# A helical minibinder against a Ralstonia DUF4376 protein

The starting design is a 64-residue minibinder that lays two helices across a largely helical face of its target, a DUF4376 domain-containing protein from Ralstonia.

Target: MEYQLGSNDTVVRLDDNAIIPADPDNADYREYLAWVEAGNTAMPRSSQTSADAKSAQVTIVETAYRAAAQQPVSYMQTMFQADVASQAGVAKALVAGAPLPPDFFWLDAANRRVPMTFVQLQGLAGAMLAQRQAAFAKKTTLKERIRNAEADEDVQAVTWD

Starting design: SLTLEQLKAIYNFAKWILRGLISPGDDEDSEEVGGMTKAQRKELRDIMAEAERKMDKAIEEENQ

In silico complex, binder last:
């Protein structure tokens, strides 16, 4: 686990670019402090691009990530909703286990009934996960580019599209 | 019945939804965090707990 010093006494966790407040009651901050106690040193704070410009651009990227991670997914030659409620519904059906009810189906994005086996439901969850992982990786890359940018023009050039 | 590998996959699927949307500085007592209501976050955590309970049972039966 690697860390970098952030603005306003925050610490950035580099694995996922989380911004950790310097709060001794925060579990992530305590984990950082334990890492320092073990003899490690955080990377120095980024150079002189405006923290406000970077913060605003991170918000734009995170908003785009949430939308991208919840777009409908293609599976079994149709589109299925993949908003958080739909993802939770799939996980709930899977954790209940096999066998599924005899007439089990999932609604596609046009509200048509798609008959579905347990293995097919696992495949739908897989499609949702793949989209979410791709969006998360893109978010992480864009946030790194924002963090490392040296000029406000370069910060604002980091876009989801 | 679900295998241990399947249960781990379900657990991680639900955990991944939460991790992707909740930030370390967020107030978990707020009604909305990361575009999710309290009820939605609770549902995901309940799914994780159910998967974990079934994993514990499967391990216990294996270790008779």
């Amino acid at each position: 686990m690697e860390y970098q010093l952030g603005s306003n006494d925050t610490v950035v966790r580099l694995d996922d670019n989380a911004i950790i407040p310097a709060d001794p009651d925060n579990a992530d901050y305590r984990e950082y402090l334990a890492w320092v106690e073990a003899g490690n040193t955080a990377m120095p704070r980024s150079s002189q691009t405006s923290a406000d410009a970077k913060s605003a651009q991170v918000t734009i990227v995170e908003t785009a990530y949430r939308a991208a991670a919840q777009q409908p997914v293609s599976y079994m030659q149709t589109m299925f909703q993949a908003d958080v409620a739909s993802q939770a519904g799939v996980a709930k059906a899977l954790v209940a286990g096999a066998p599924l009810p005899p007439d089990f189906f999932w609604l596609d994005a046009a509200n048509r009934r798609v008959p579905m086996t347990f293995v097919q439901l696992q495949g739908l969850a897989g499609a949702m996960l793949a989209q979410r992982q791709a969006a998360f990786a893109k978010k992480t890359t864009l946030k790194e580019r924002i963090r490392n940018a040296e000029a406000d023009e370069d910060v604002q050039a980091v876009t989801w599209d | 019945s679900l295998t241990l590998e399947q249960l781990k996959a379900i657990y991680n699927f639900a955990k991944w939804i939460l991790r992707g949307l909740i930030s370390p500085g967020d107030d978990e007592d707020s009604e909305e965090v990361g575009g999710m209501t309290k009820a939605q976050r609770k549902e995901l955590r309940d799914i994780m707990a159910e998967a974990e309970r079934k994993m514990d049972k499967a391990i216990e039966e294996e270790n008779q």

From the binder's first helix, Ile10, Phe13, Trp16 and Ile17 cover a mostly hydrophobic surface. On the second, Ile47 adds packing and Glu43 forms a salt bridge with target Lys92. All structures and binding outcomes here are computed, not measured. Each round mutates the incumbent, the best binder so far.

## Round 1

Valine in place of Ile17 is predicted to be neutral, so the incumbent stays. The shorter side chain keeps target Gln87 but leaves target Val84, and binder Lys54 loses its hydrogen bond to the target's Ala96 backbone. Both losses seem affordable.

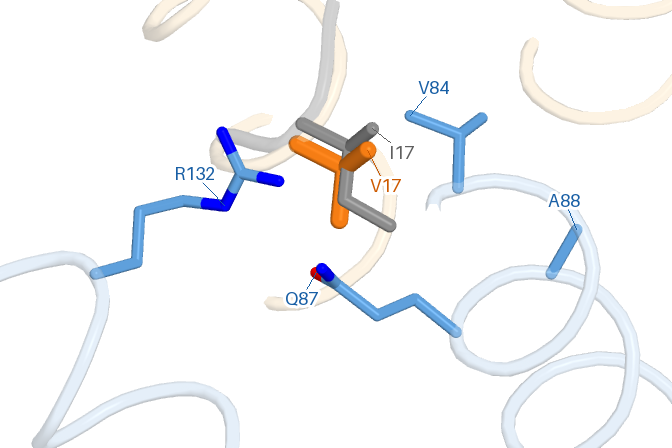
Valine (orange) in place of Ile17 (gray), with target Val84, Gln87 and Arg132 (blue). Only one of the repeated predictions is pictured each time, with dashes for its possible hydrogen bonds; only those that persist from model to model count as bonds in the text.

## Round 2

Alanine in place of Leu2, proline in place of Phe13 and isoleucine in place of Leu21 are predicted to diminish binding greatly. No reliable pose emerges. Phe13 had nestled among target Gln87, Ala91, Ala125, Met128 and Leu129. Exchanging its ring for helix-breaking proline is a plausible cause, though both loop mutations may contribute.

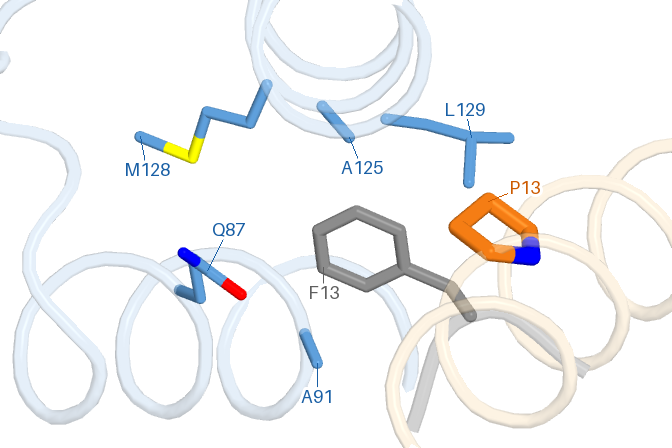
Proline in place of Phe13, with target Ala91, Met128 and Leu129.

## Round 3

With threonine in place of Ser1 and glutamine in place of Lys54, the modelled interaction gets much weaker. Position 1 has no lasting contact either way. On the second helix, Gln54 still bonds to the target backbone at Val95, but not Ala96. That bond went harmlessly in round 1, so the contacts leave this drop unexplained.

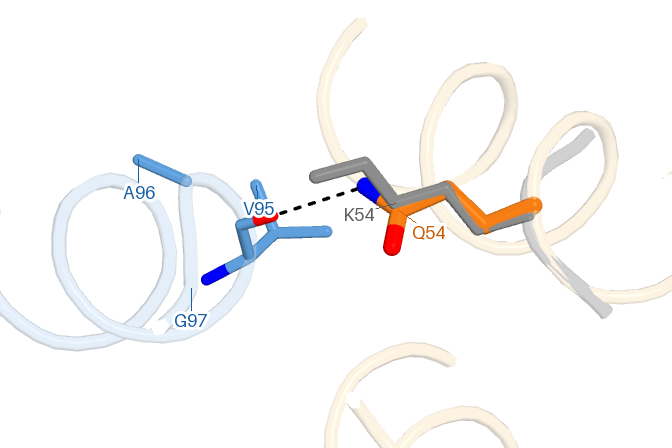
Glutamine in place of Lys54, with target Val95 and Ala96.

## Round 4

Lysine in place of Ile17 is predicted to be strongly deleterious. The binder can no longer be placed with confidence. Isoleucine rested against target Val84 and Gln87, where a charge is probably costly to bury.

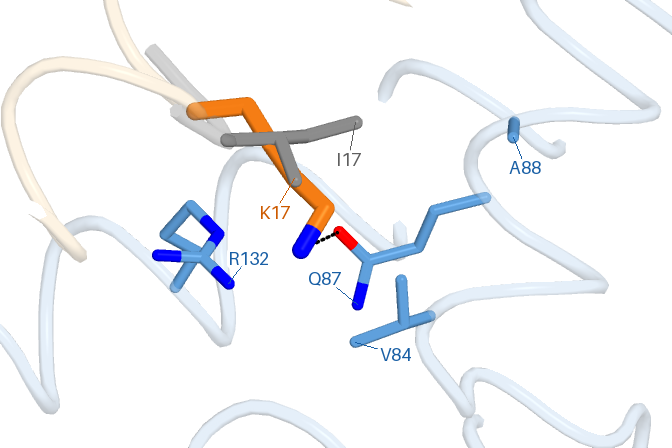
Lysine in place of Ile17, with target Val84, Gln87 and Arg132.

## Round 5

Threonine in place of Ile10, glutamine in place of Glu50 and leucine in place of Lys54 sharply diminish predicted binding. All three original residues touched target Val95, and the new pose is uncertain. Threonine may be too polar for this patch, and leucine cannot supply lysine's side-chain hydrogen bonds.

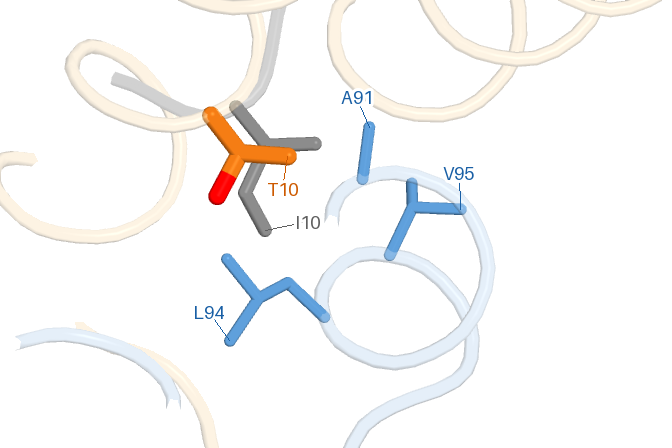
Threonine in place of Ile10, with target Leu94 and Val95.

## Round 6

Valine in place of Leu2 and glycine in place of Ala51 leave the modelled interaction far weaker, without a dependable pose. Valine may fall short of the target's Val95, Gly97 and Phe118, which Leu2 reached. Ala51 only grazed the target, but glycine could loosen the second helix.

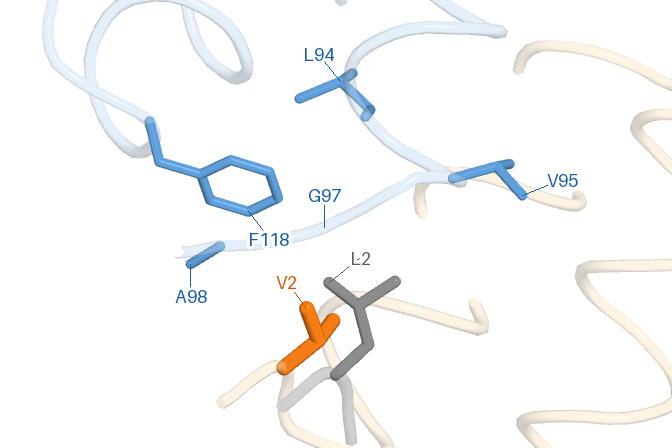
Valine in place of Leu2, with target Val95, Gly97 and Phe118.

## Round 7

Isoleucine in place of Leu2, with leucine in place of both Gln6 and Ile10, is predicted to be highly deleterious. Ile2 keeps target Val95 but loses target Gly97 and Phe118. Leu6 now leans on that phenylalanine, and Leu10 retains isoleucine's partners. All are hydrophobic, which suggests that shape matters too.

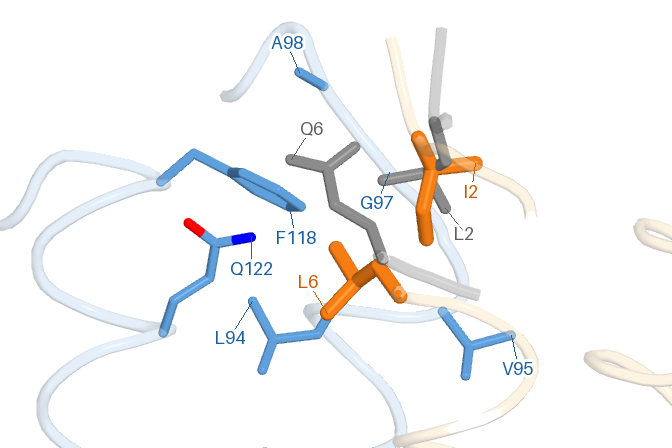
Isoleucine in place of Leu2 and leucine in place of Gln6, with target Val95 and Phe118.

## Round 8

Leucine in place of Ile17, valine in place of Ile47 and arginine in place of Ala51 are predicted to diminish binding severely. Ile47 had spanned target Ala88, Ala91, Lys92 and Val95. Valine might underfill that space, or arginine crowd its edge, but with no trustworthy pose the cause stays open.

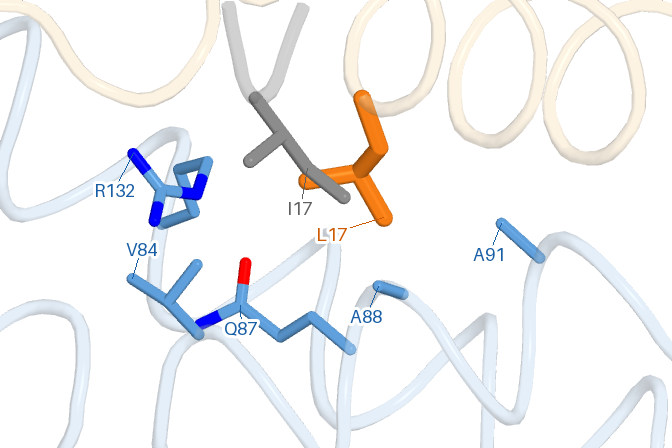
Leucine in place of Ile17, with target Val84 and Gln87.

## Round 9

With methionine in place of Phe13 and tryptophan in place of both Gly20 and Pro24, the modelled interaction weakens drastically. No convincing arrangement forms. Methionine lacks phenylalanine's flat packing face, and a bulky ring at position 20, ending the first helix, may collide with target Tyr65 or Lys139.

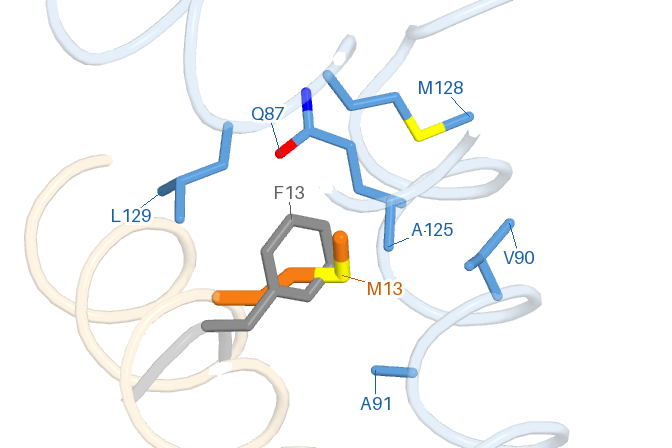
Methionine in place of Phe13, with target Ala91, Met128 and Leu129.

## Round 10

Glutamate in place of Ser23 is predicted to boost binding and is carried forward. This loop serine had no steady partner, whereas glutamate makes salt bridges with target Lys139 and Lys143. It also lies against target Glu62, but attraction to the lysines apparently outweighs that repulsion.

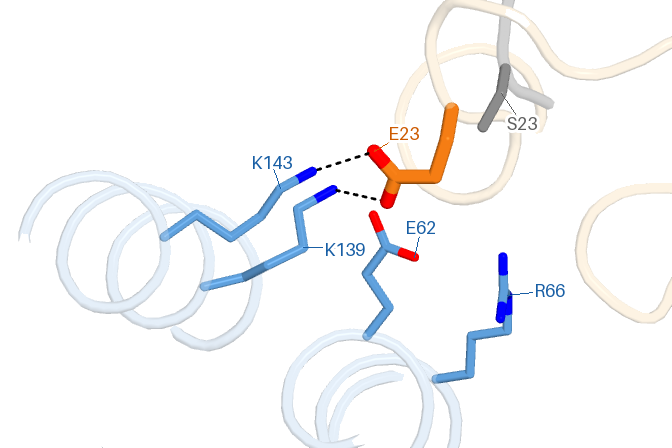
Glutamate in place of Ser23, with target Glu62, Lys139 and Lys143.

## Round 11

Tyrosine in place of Ile17 is predicted to be very deleterious relative to the new incumbent. The pose becomes uncertain. Given the results for valine and lysine, the space beside target Val84 and Gln87 seems to suit compact, nonpolar side chains.

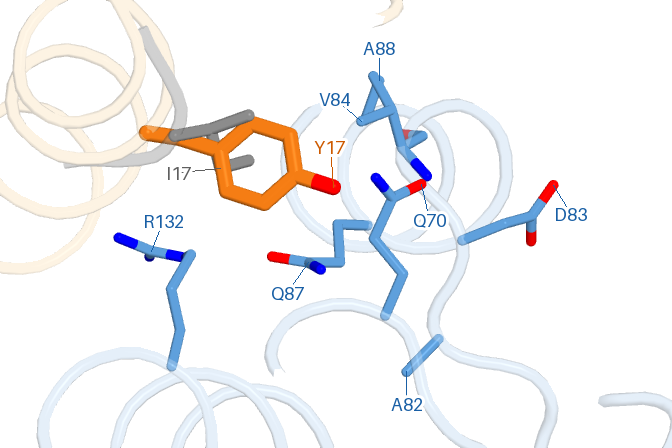
Tyrosine in place of Ile17, overlaid on the earlier pose, with target Val84 and Gln87.

## Round 12

Arginine in place of Phe13, glutamine in place of Glu23 and threonine in place of Ile47 make the modelled interaction much weaker. Arg13 retains only target Ala125, Gln23 forfeits the salt bridges, and Thr47 loses target Ala91. Contacts also slip at binder Leu2, Ile17 and Gly20. Lost packing and lost charge pairing could both contribute.

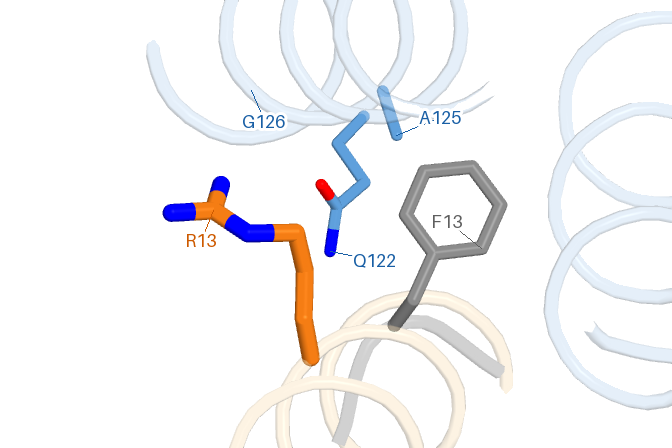
Arginine in place of Phe13, the old binder overlaid on the new pose, with target Gln122 and Ala125.

## Round 13

Serine in place of Asp26 and lysine in place of Glu43 greatly diminish predicted binding. Loop position 26 gives up a glancing contact with target Arg66. Lys43 touches target Ala88 but cannot pair with target Lys92, which turns to binder Glu50. Binder Glu23 also loses its bridge to target Lys139, so disrupted charge pairing may be responsible.

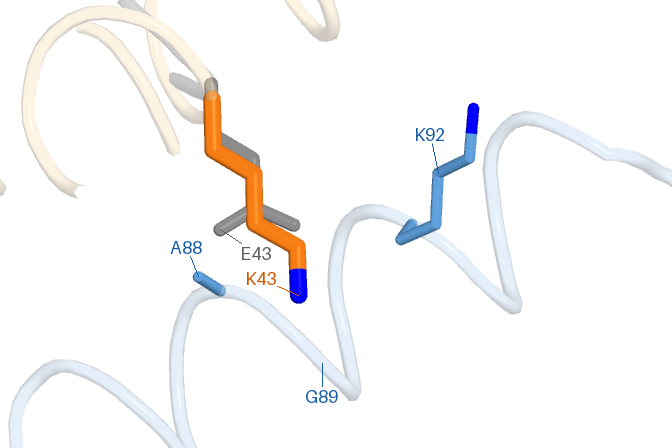
Lysine in place of Glu43, with target Ala88 and Lys92.

## Round 14

Serine in place of Gly20 and isoleucine in place of Gln40 are predicted to be beneficial, and both join the incumbent. Ser20 keeps the backbone hydrogen bond to target Tyr65, adds one through its hydroxyl, and meets target Phe136. On the second helix, Ile40 brings a hydrophobic surface to target Val84. Binder Leu21 also moves onto that valine, leaving target Arg66, while Ile17 loses touch with it. Neither mutation can be credited alone.

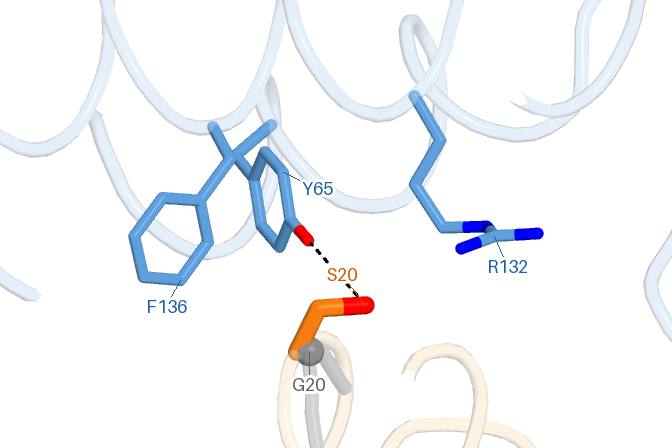
Serine in place of Gly20, the old binder overlaid on the new pose, with target Tyr65 and Phe136.

## Round 15

With methionine in place of Ile47, the modelled interaction gets far weaker. Methionine still reaches target Ala88, Ala91 and Lys92 but misses target Val95. Branched isoleucine probably fills this site better than a flexible, unbranched chain.

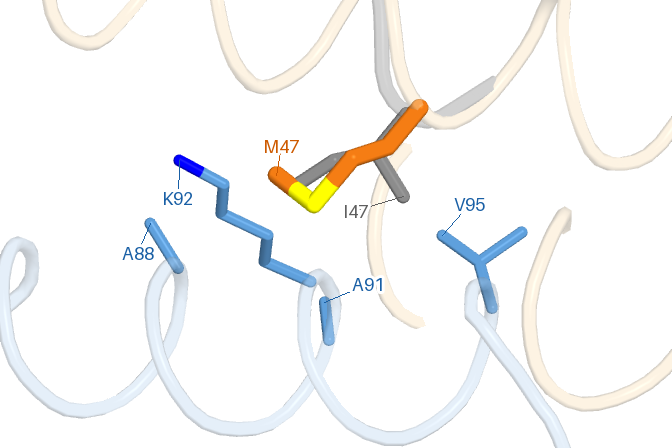
Methionine in place of Ile47, with target Ala91, Lys92 and Val95.

## Round 16

Valine in place of Ile17, tyrosine in place of Arg19 and asparagine in place of Leu21 strengthen the modelled interaction, and all are kept. Val17 touches target Val84 and Gln87, while position 19 remains without a steady partner. Asn21 trades packing against target Tyr65 and Val84 for contact with target Arg66 and a hydrogen bond to target Arg132.

Binder Ser20 also bonds to that arginine and shifts its backbone bond from target Tyr65 to Lys139, while binder Phe13 gains target Val90. Valine alone was neutral earlier, so the polar network may explain the gain, though it is not tested separately.

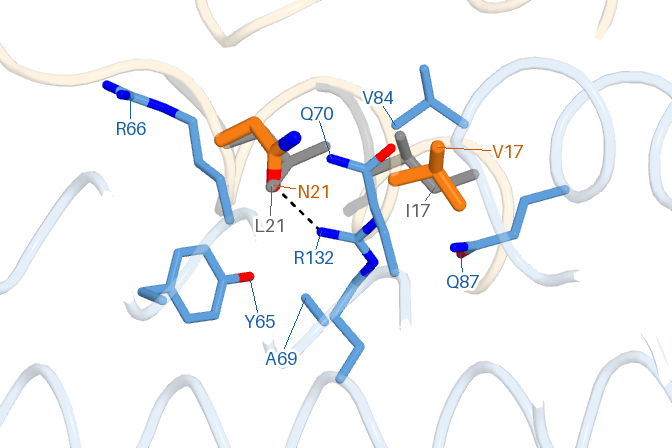
Asparagine in place of Leu21 and valine in place of Ile17, with target Arg66, Val84 and Arg132.

## Round 17

Glutamine in place of Asn21 is predicted to be neutral, and the incumbent keeps asparagine. The longer amide preserves the contact with target Arg66 and the hydrogen bond to target Arg132. Its extra packing against the latter brings no evident benefit.

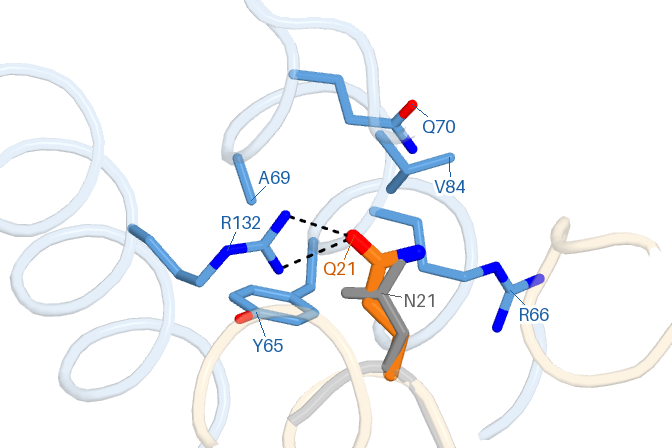
Glutamine in place of Asn21, with target Arg66 and Arg132.

## The best design

The round 16 design is the best overall and is predicted to bind far better than the start. Its confidently modelled complex carries the new binder residues Val17, Tyr19, Ser20, Asn21, Glu23 and Ile40, the last now resting on target Ala85.

Final design: SLTLEQLKAIYNFAKWVLYSNIEPGDDEDSEEVGGMTKAIRKELRDIMAEAERKMDKAIEEENQ

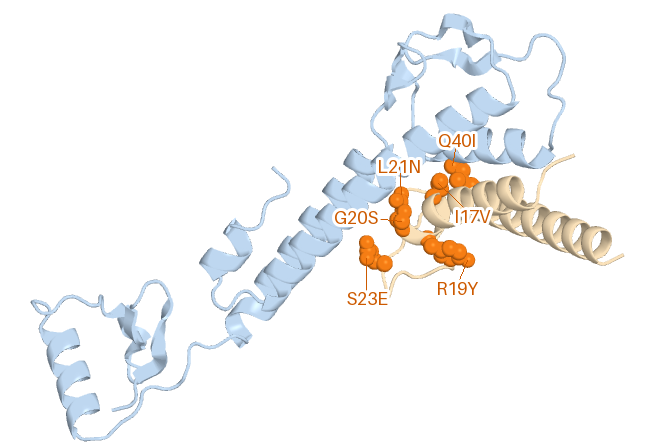
The final complex, with the target pale blue, the binder pale orange and the mutated side chains as orange spheres.

## What this target wants

The predictions favor a closely fitted hydrophobic core: binder Leu2, Ile10 and Ile47 around target Val95, phenylalanine at 13, and isoleucine or valine at 17. Binder Trp16 also packs broadly, though it is never varied.

Around that core, they favor polar partners: glutamate at 23 for target Lys139 and Lys143, a small hydroxyl at 20 for target Tyr65, and an amide at 21 for target Arg132. Binder Ile40, Glu43 and Lys54 also look worth keeping, although, like Ser20 and much of the core, they are tested only in combinations.

The clearest things to avoid are lysine or tyrosine at 17 and methionine at 47. Less directly, the predictions discourage removing the ring at 13, reshaping Leu2, adding great bulk at 20 or reversing the charge at 43.